# Designing a nanobody against HUB1

The starting design is a nanobody (VHH) modelled against a helix and neighbouring loops of the ubiquitin-like modifier HUB1 from leotiomyceta.

Target sequence: MILVTVNDRLGSKATVPCLPSDTVGDLKVLVAAQIGRAPREIMLKRQGERPFKDFITLGDYSITNGVQLDLEIGTGD

Starting nanobody: QVQLQESGGGLVQPGGSLRLSCAASGFTVNDYIMGWVRQAPGEGREWVSAISRGGDETYYADSVKGRFTIARDNVKNTLYLLMDSLKSDDTAVYYCARAVVGSSESEGLKEYWGQGTQVTVSS

A model of the two together, with the target as the first chain:
Amino acid sequence: MILVTVNDRLGSKATVPCLPSDTVGDLKVLVAAQIGRAPREIMLKRQGERPFKDFITLGDYSITNGVQLDLEIGTGD
Amino acid sequence: QVQLQESGGGLVQPGGSLRLSCAASGFTVNDYIMGWVRQAPGEGREWVSAISRGGDETYYADSVKGRFTIARDNVKNTLYLLMDSLKSDDTAVYYCARAVVGSSESEGLKEYWGQGTQVTVSS
């Protein structure tokens, strides 16, 4: 189990327990449940990088314990 | 065939309690991230709670934290949402959901859910 922190543009943080075997899509569901949003509204990325693809695992992106990710919430899908 | 059937909704007074149930078939709930999603009239869908694969971690939206409890019964293959201290703002149709990531970017997350169960909290 690893702890991943997501930060939105307003400076709010959420720390989400998850597994390296979870996909980015799985992480979006867990984040959505914690912040009261729909997973489709959520985009996750590293600073300065393209958004993560939903079907790739956290382990494959080398997302490890204590990593901070950028959270963007959109409604224009 | 994946099927989810919600039950346990109803009319309740503010401050009251309900237990929602979700009977699952076609898959084992413990193998997936499961959750509860609600939708009030004219509103979008809102995930209010989730439980991890294996059940070690539970997640709650701030709006329900401390009032709602998600639980799982692996013997019955059933997911529960225990709702306490209900408020009028909790009035919605509640869906049991399993999110599945699609195989392509354009599909995104694919959600499986049932017919929903109505929860009404009258003031």

Numbering runs sequentially along each chain, with no antibody scheme. All structures and binding outcomes here are computed predictions, not measurements.

The binder's I33 (CDR1), W47 (framework) and A99 (CDR3) cover the target helix bearing D26, V29, L30 and A33. CDR2 meets target M1, P17 and the acidic pair D22 and D26, while CDR3 reaches target G25, P39 and the stretch from K53 to F55. Each round alters the current lead, the best nanobody so far.

## Round 1: I33V

Is the I33V variant expected to keep, gain or lose binding? It is likely to lose some.

In CDR1, I33 rests against target D26 and L30. Valine is one carbon smaller, and the variant cannot be placed reliably, suggesting that isoleucine's extra reach helps cover the helix.

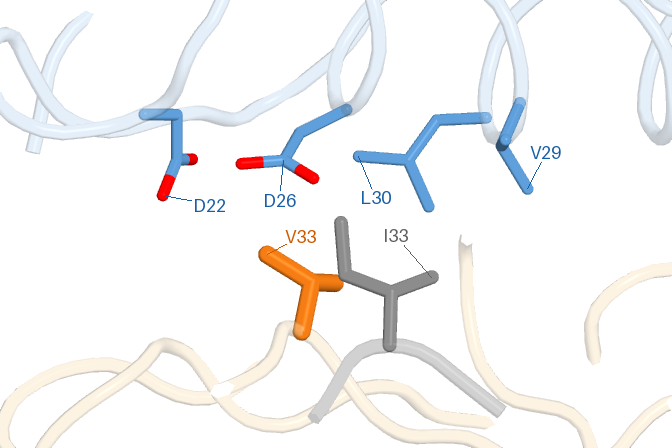
I33V near target D22, D26, V29 and L30, with the old side chain gray, the new one orange and target residues blue. Throughout, dashed lines are the polar contacts of just the one model drawn; only those that persist from model to model count as bonds in the text.

## Round 2: E107W

E107W: keep or toss? Toss; predicted binding worsens.

E107 in CDR3 has no stable contact with the target, and with tryptophan there the binding arrangement becomes uncertain. The contacts do not explain the loss.

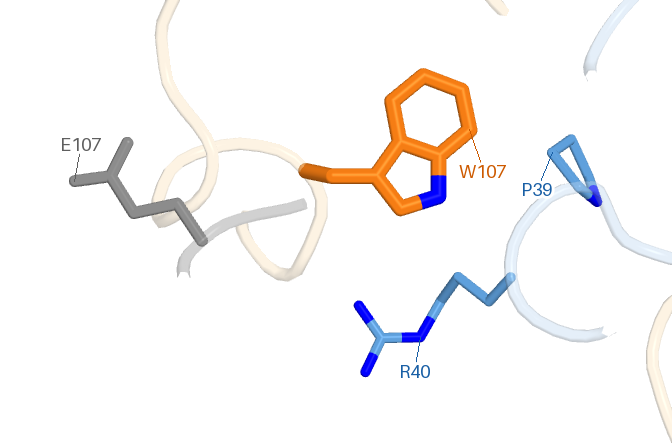
E107W laid onto the earlier design's pose, near target P39 and R40.

## Round 3: E105W

How would binding shift if the binder took on E105W? It would likely weaken.

E105 in CDR3 forms a salt bridge with target K53. Tryptophan has no charge to offer the lysine, and no dependable pose emerges. Either the missing charge or the added bulk could be responsible.

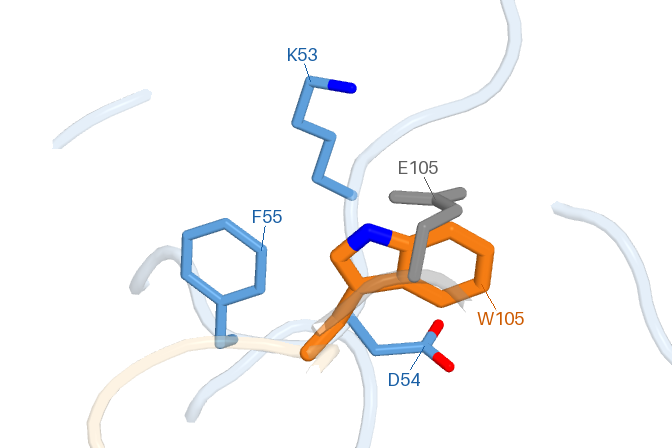
E105W overlaid on the earlier pose, with target K53, D54 and F55.

## Round 4: E57W and E111K

Tighter or looser binding after E57W with E111K? Looser, by prediction.

E57 in CDR2 lies against target M1 and P17, while E111 in CDR3 grazes target P39. With a large ring at one site and a reversed charge at the other, the nanobody's placement is unclear. Neither substitution can be blamed alone.

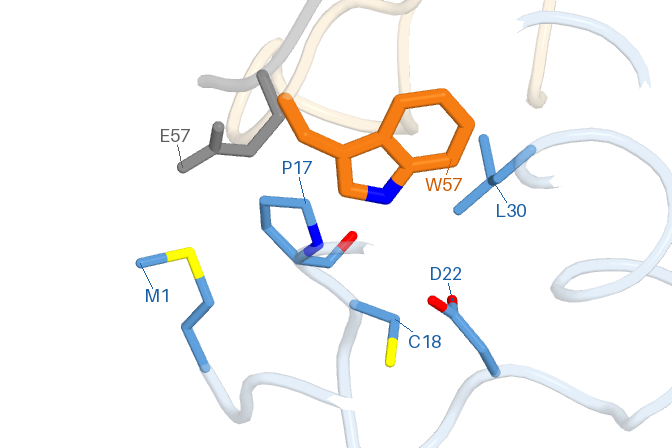
E57W superimposed on the earlier pose, among target M1, P17, C18, D22 and L30.

## Round 5: E57Y

Should E57Y keep, gain or lose binding? It is likely to gain, and this variant becomes the current lead.

Tyrosine meets target M1 and P17 just as glutamate does. Those side chains are nonpolar, so an aromatic ring plausibly suits them better than a carboxylate. A contact can improve without changing partners.

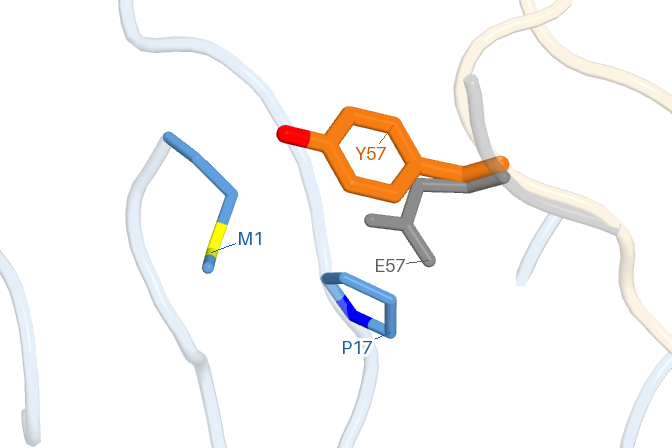
E57Y beside target M1 and P17.

## Round 6: V101H

Keep or toss V101H? Toss; modelled binding worsens sharply.

V101 in CDR3 nestles against target G25, D54 and F55. Histidine is larger and more polar, and the variant finds no convincing fit, perhaps because this space needs a compact nonpolar group.

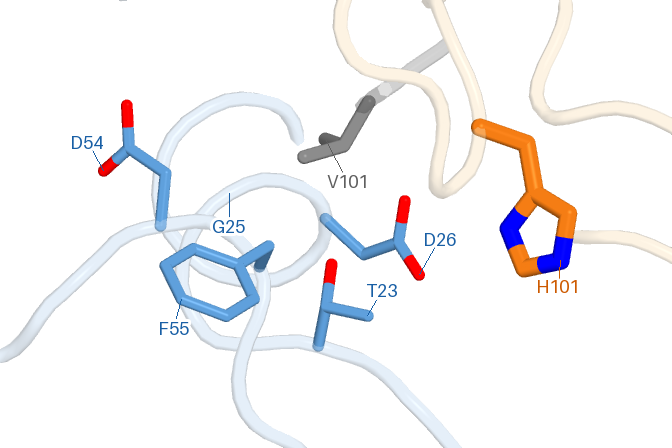
V101H laid onto the earlier pose, with target T23, G25, D26, D54 and F55.

## Round 7: G55E

How would binding respond to G55E? It would probably not shift, so the current lead stands.

Neither glycine nor glutamate at this CDR2 position holds a lasting contact with the target. The loop appears to accept a side chain without benefiting from it.

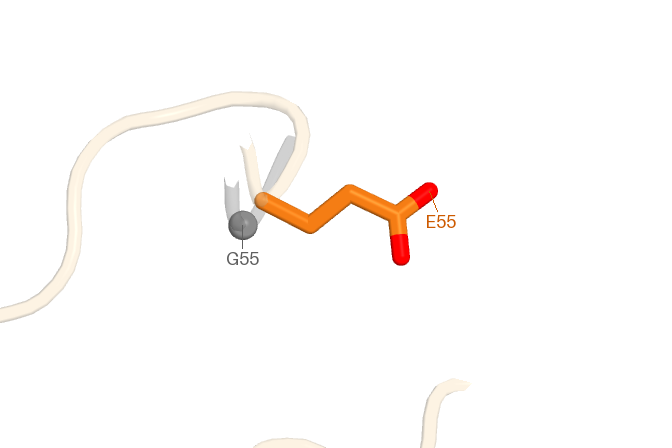
G55E, with no target residue close enough to draw.

## Round 8: S104Y

Tighter or looser after S104Y? Much looser, the prediction says.

S104 in CDR3 only brushes target F55. Tyrosine might in principle stack on that ring, but the modelled complex becomes unreliable. The loop may lack room for so large a group.

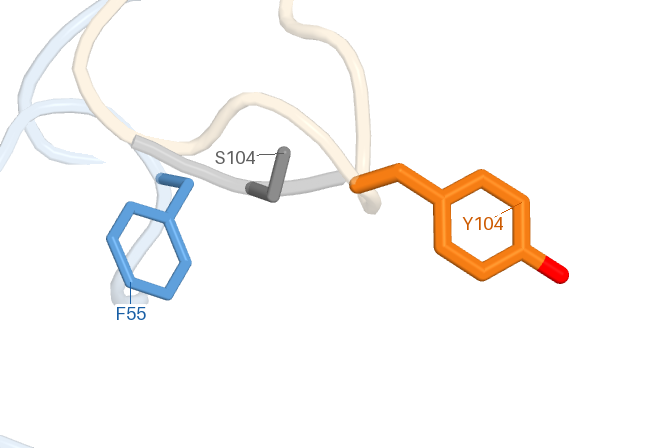
S104Y overlaid on the earlier pose, beside target F55.

## Round 9: R53N

Is R53N expected to keep, gain or lose binding? It is likely to lose a great deal.

R53 in CDR2 makes salt bridges with target D22 and D26. Short, neutral asparagine cannot replace them, and the variant has no well-defined pose. Positive charge facing this acidic patch appears important.

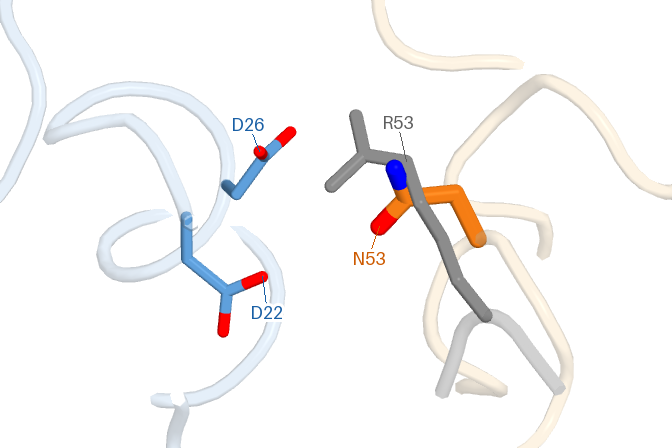
R53N near target D22 and D26.

## Round 10: E111P

E111P: keep or toss, for binding? Toss; a steep decline is predicted.

In the current lead, the binder's E111 leans on target P39. With proline, no trustworthy placement is found. Proline restricts the backbone and removes its amide hydrogen, which may distort the base of CDR3.

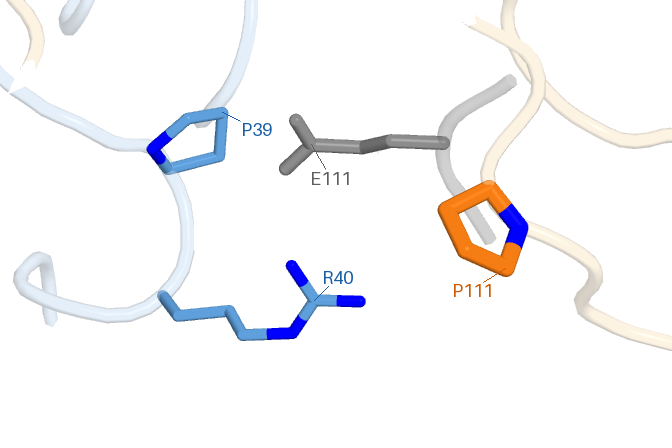
E111P superimposed on the earlier pose, near target P39 and R40.

## Round 11: S52R

How would binding shift with S52R? It would probably strengthen greatly, and S52R joins E57Y in the current lead.

S52 in CDR2 makes no consistent contact. Arginine reaches target M1 and L19 and forms a salt bridge with target D22. Its long carbon chain and charged tip seem well matched to a spot where nonpolar residues border an acid.

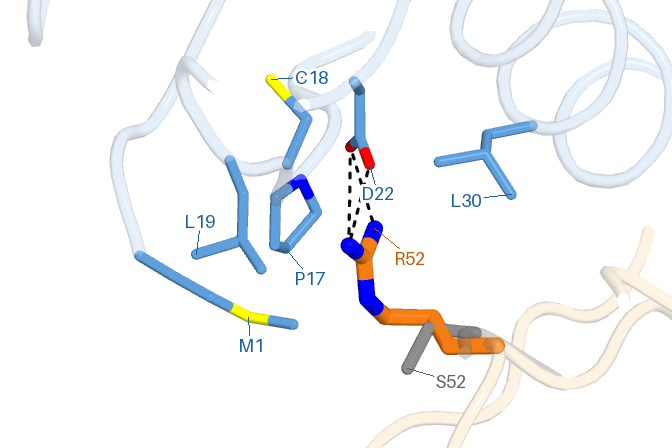
S52R among target M1, P17, C18, L19, D22 and L30.

## Round 12: V101L

Tighter or looser binding after V101L? It is expected to be far looser.

Leucine retains target D54 and F55 but trades G25 for T23. Although the binder's L109 picks up target G25, its E46 leaves target G36, R52 leaves target M1, and E105 loses its salt bridge to target K53. One extra carbon may be enough to shift the whole nanobody.

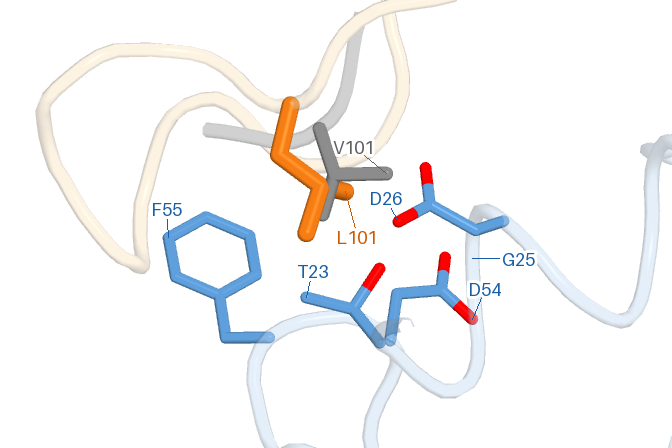
V101L with target T23, G25, D26, D54 and F55.

## Round 13: G55E and E111I

Should G55E with E111I keep, gain or lose binding? The pair is likely to gain, and both enter the current lead.

The binder's E55 now skims target M1 and L19, where glycine has no stable contact. I111 replaces glutamate's packing on target P39 with light touches on V29 and P39, and the binder's L109 gains target G25. The neutral result in round 7 hints that isoleucine contributes more, but that test predates R52, so the credit stays with the pair.

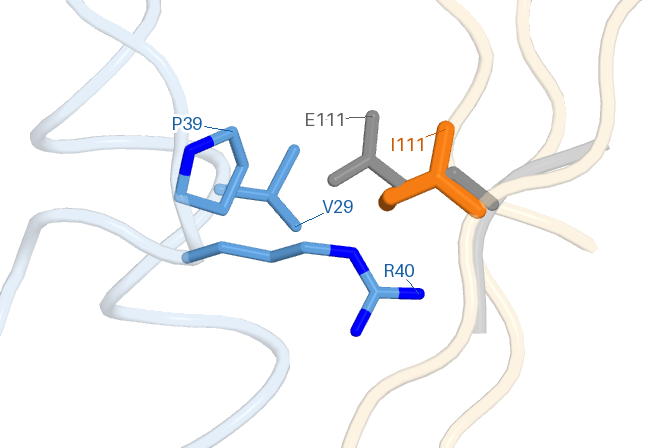
E111I near target V29, P39 and R40.

## Round 14: S103P

Keep or toss S103P? Either; predicted binding is about the same, and the current lead retains serine.

Both residues make only glancing contact with target F55. This part of CDR3 seems to tolerate proline's rigidity, unlike position 111.

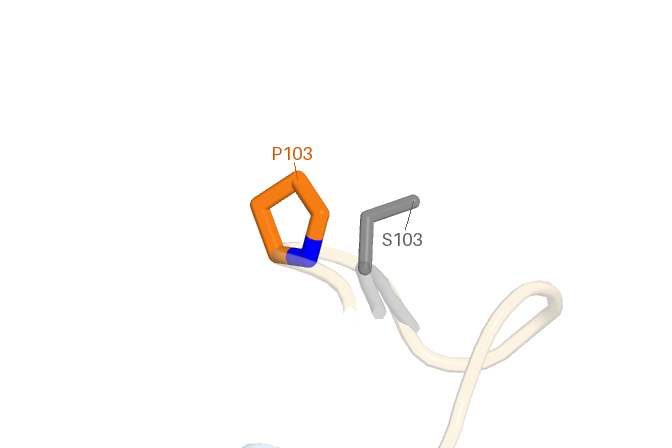
S103P, with no target residue within drawing distance.

## Round 15: A99L

What would A99L do to binding? It would likely weaken it severely.

Alanine and leucine both sit on target V29, but in the variant the binder's L109 loses its own contact with V29 and its backbone hydrogen bond to target D54. The larger side chain probably crowds its CDR3 neighbour out of position.

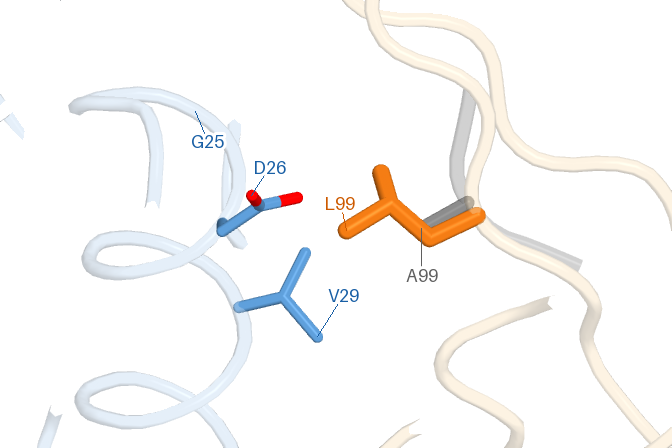
A99L beside target G25, D26 and V29.

## Round 16: S104T

Tighter or looser after S104T? Neither, really, as modelled, so the current lead is unchanged.

Threonine just grazes target F55, as serine does. Set beside the tyrosine result, this suggests that position 104 accepts small polar residues more readily than a bulky ring.

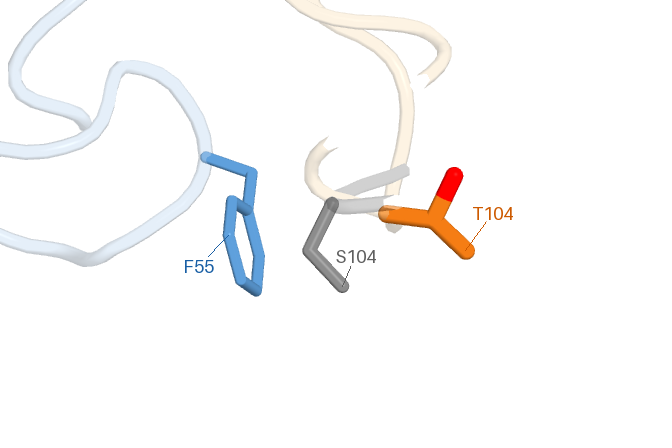
S104T beside target F55.

## Round 17: Y57P and V101Y

Is Y57P with V101Y expected to keep, gain or lose binding? It is likely to lose heavily.

The binder's P57 still meets target M1 and P17, but Y101 holds only target G25, giving up T23, D54 and F55. Elsewhere, the binder's W47 loses its backbone hydrogen bond with target R37, R52 loses target M1, and L109 loses target G25. Crowding at 101 would fit earlier rounds, though proline in CDR2 may also contribute.

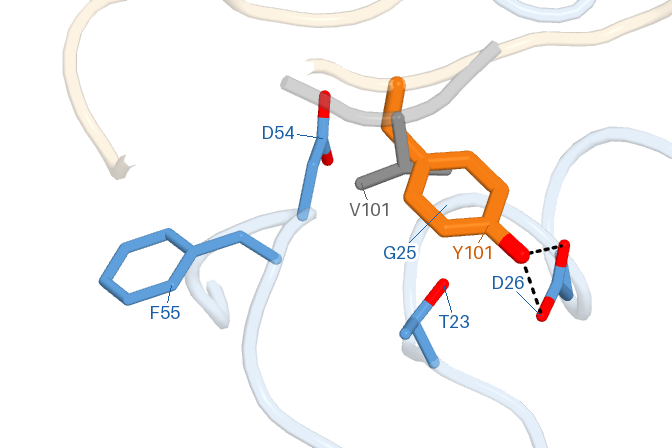
V101Y with target T23, G25, D26, D54 and F55.

## Round 18: L109I

L109I: keep or toss? Toss; binding is expected to worsen.

L109 in CDR3 contacts target G25, V29 and P39 and makes a backbone hydrogen bond to D54. Isoleucine adds packing on target K28 and D54 but drops V29 and that bond. The binder's I111 settles onto target P39, while V101 loses target F55 and W47 loses its backbone bond with target R37. These isomers are equal in size, so branching probably makes the difference.

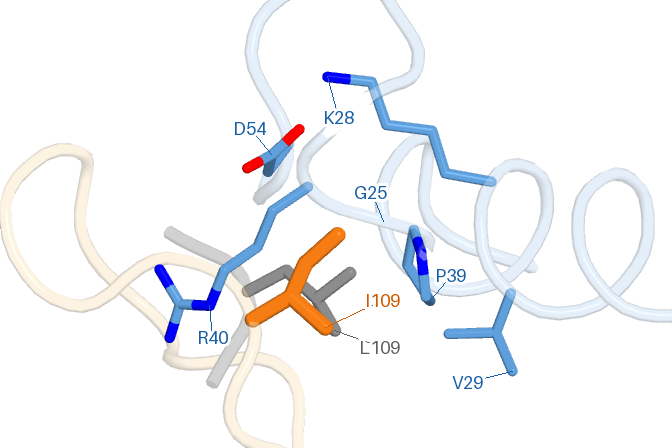
L109I among target G25, K28, V29, P39, R40 and D54.

## Round 19: Y59F

How would binding shift if the binder took on Y59F? It would likely weaken greatly.

Y59 in CDR2 rests on target P17 and L30 and hydrogen-bonds to the backbone of P17. Phenylalanine keeps the packing and adds target V16, but has no hydroxyl for the bond. The binder's I33 gains target V29 and L109 gains packing on target D54, while R52 loses target M1. The added packing apparently cannot make up for a well-placed hydrogen bond.

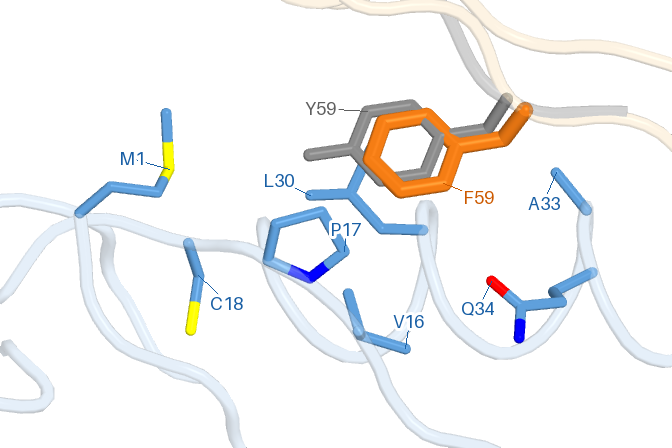
Y59F with target residues including V16, P17 and L30.

## What the predictions favor

The best design comes from round 13 and carries S52R, G55E, E57Y and E111I. It is predicted to bind far better than the start, with a confidently modelled interface.

Final nanobody: QVQLQESGGGLVQPGGSLRLSCAASGFTVNDYIMGWVRQAPGEGREWVSAIRRGEDYTYYADSVKGRFTIARDNVKNTLYLLMDSLKSDDTAVYYCARAVVGSSESEGLKIYWGQGTQVTVSS

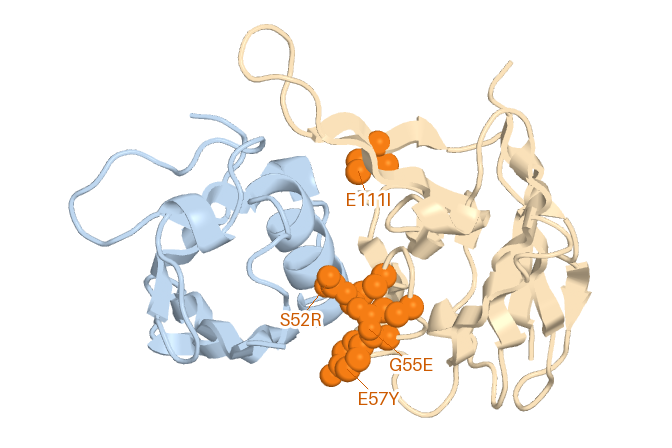
The final complex, with the target pale blue, the binder pale orange and side chains that differ from the start as orange spheres.

In CDR2, the predictions favor arginines at 52 and 53 facing target D22 and D26, tyrosine at 57 over target M1 and P17, and tyrosine at 59 to bond with the target backbone. Along the helix they prefer isoleucine to valine at binder position 33. Framework residues W47 and A61 supply backbone hydrogen bonds to target R37 and A33, although no round tests them.

In CDR3, they favor closely fitting nonpolar residues: alanine at 99, valine at 101 and leucine at 109. The periphery is more forgiving, accepting proline at 103 or threonine at 104 and benefiting from isoleucine at 111 paired with glutamate at 55. The changes to avoid, by these predictions, are enlarging 99 or 101, putting large aromatics at 104, 105 or 107, placing proline at 111, and removing the charge at 53 or the hydroxyl at 59.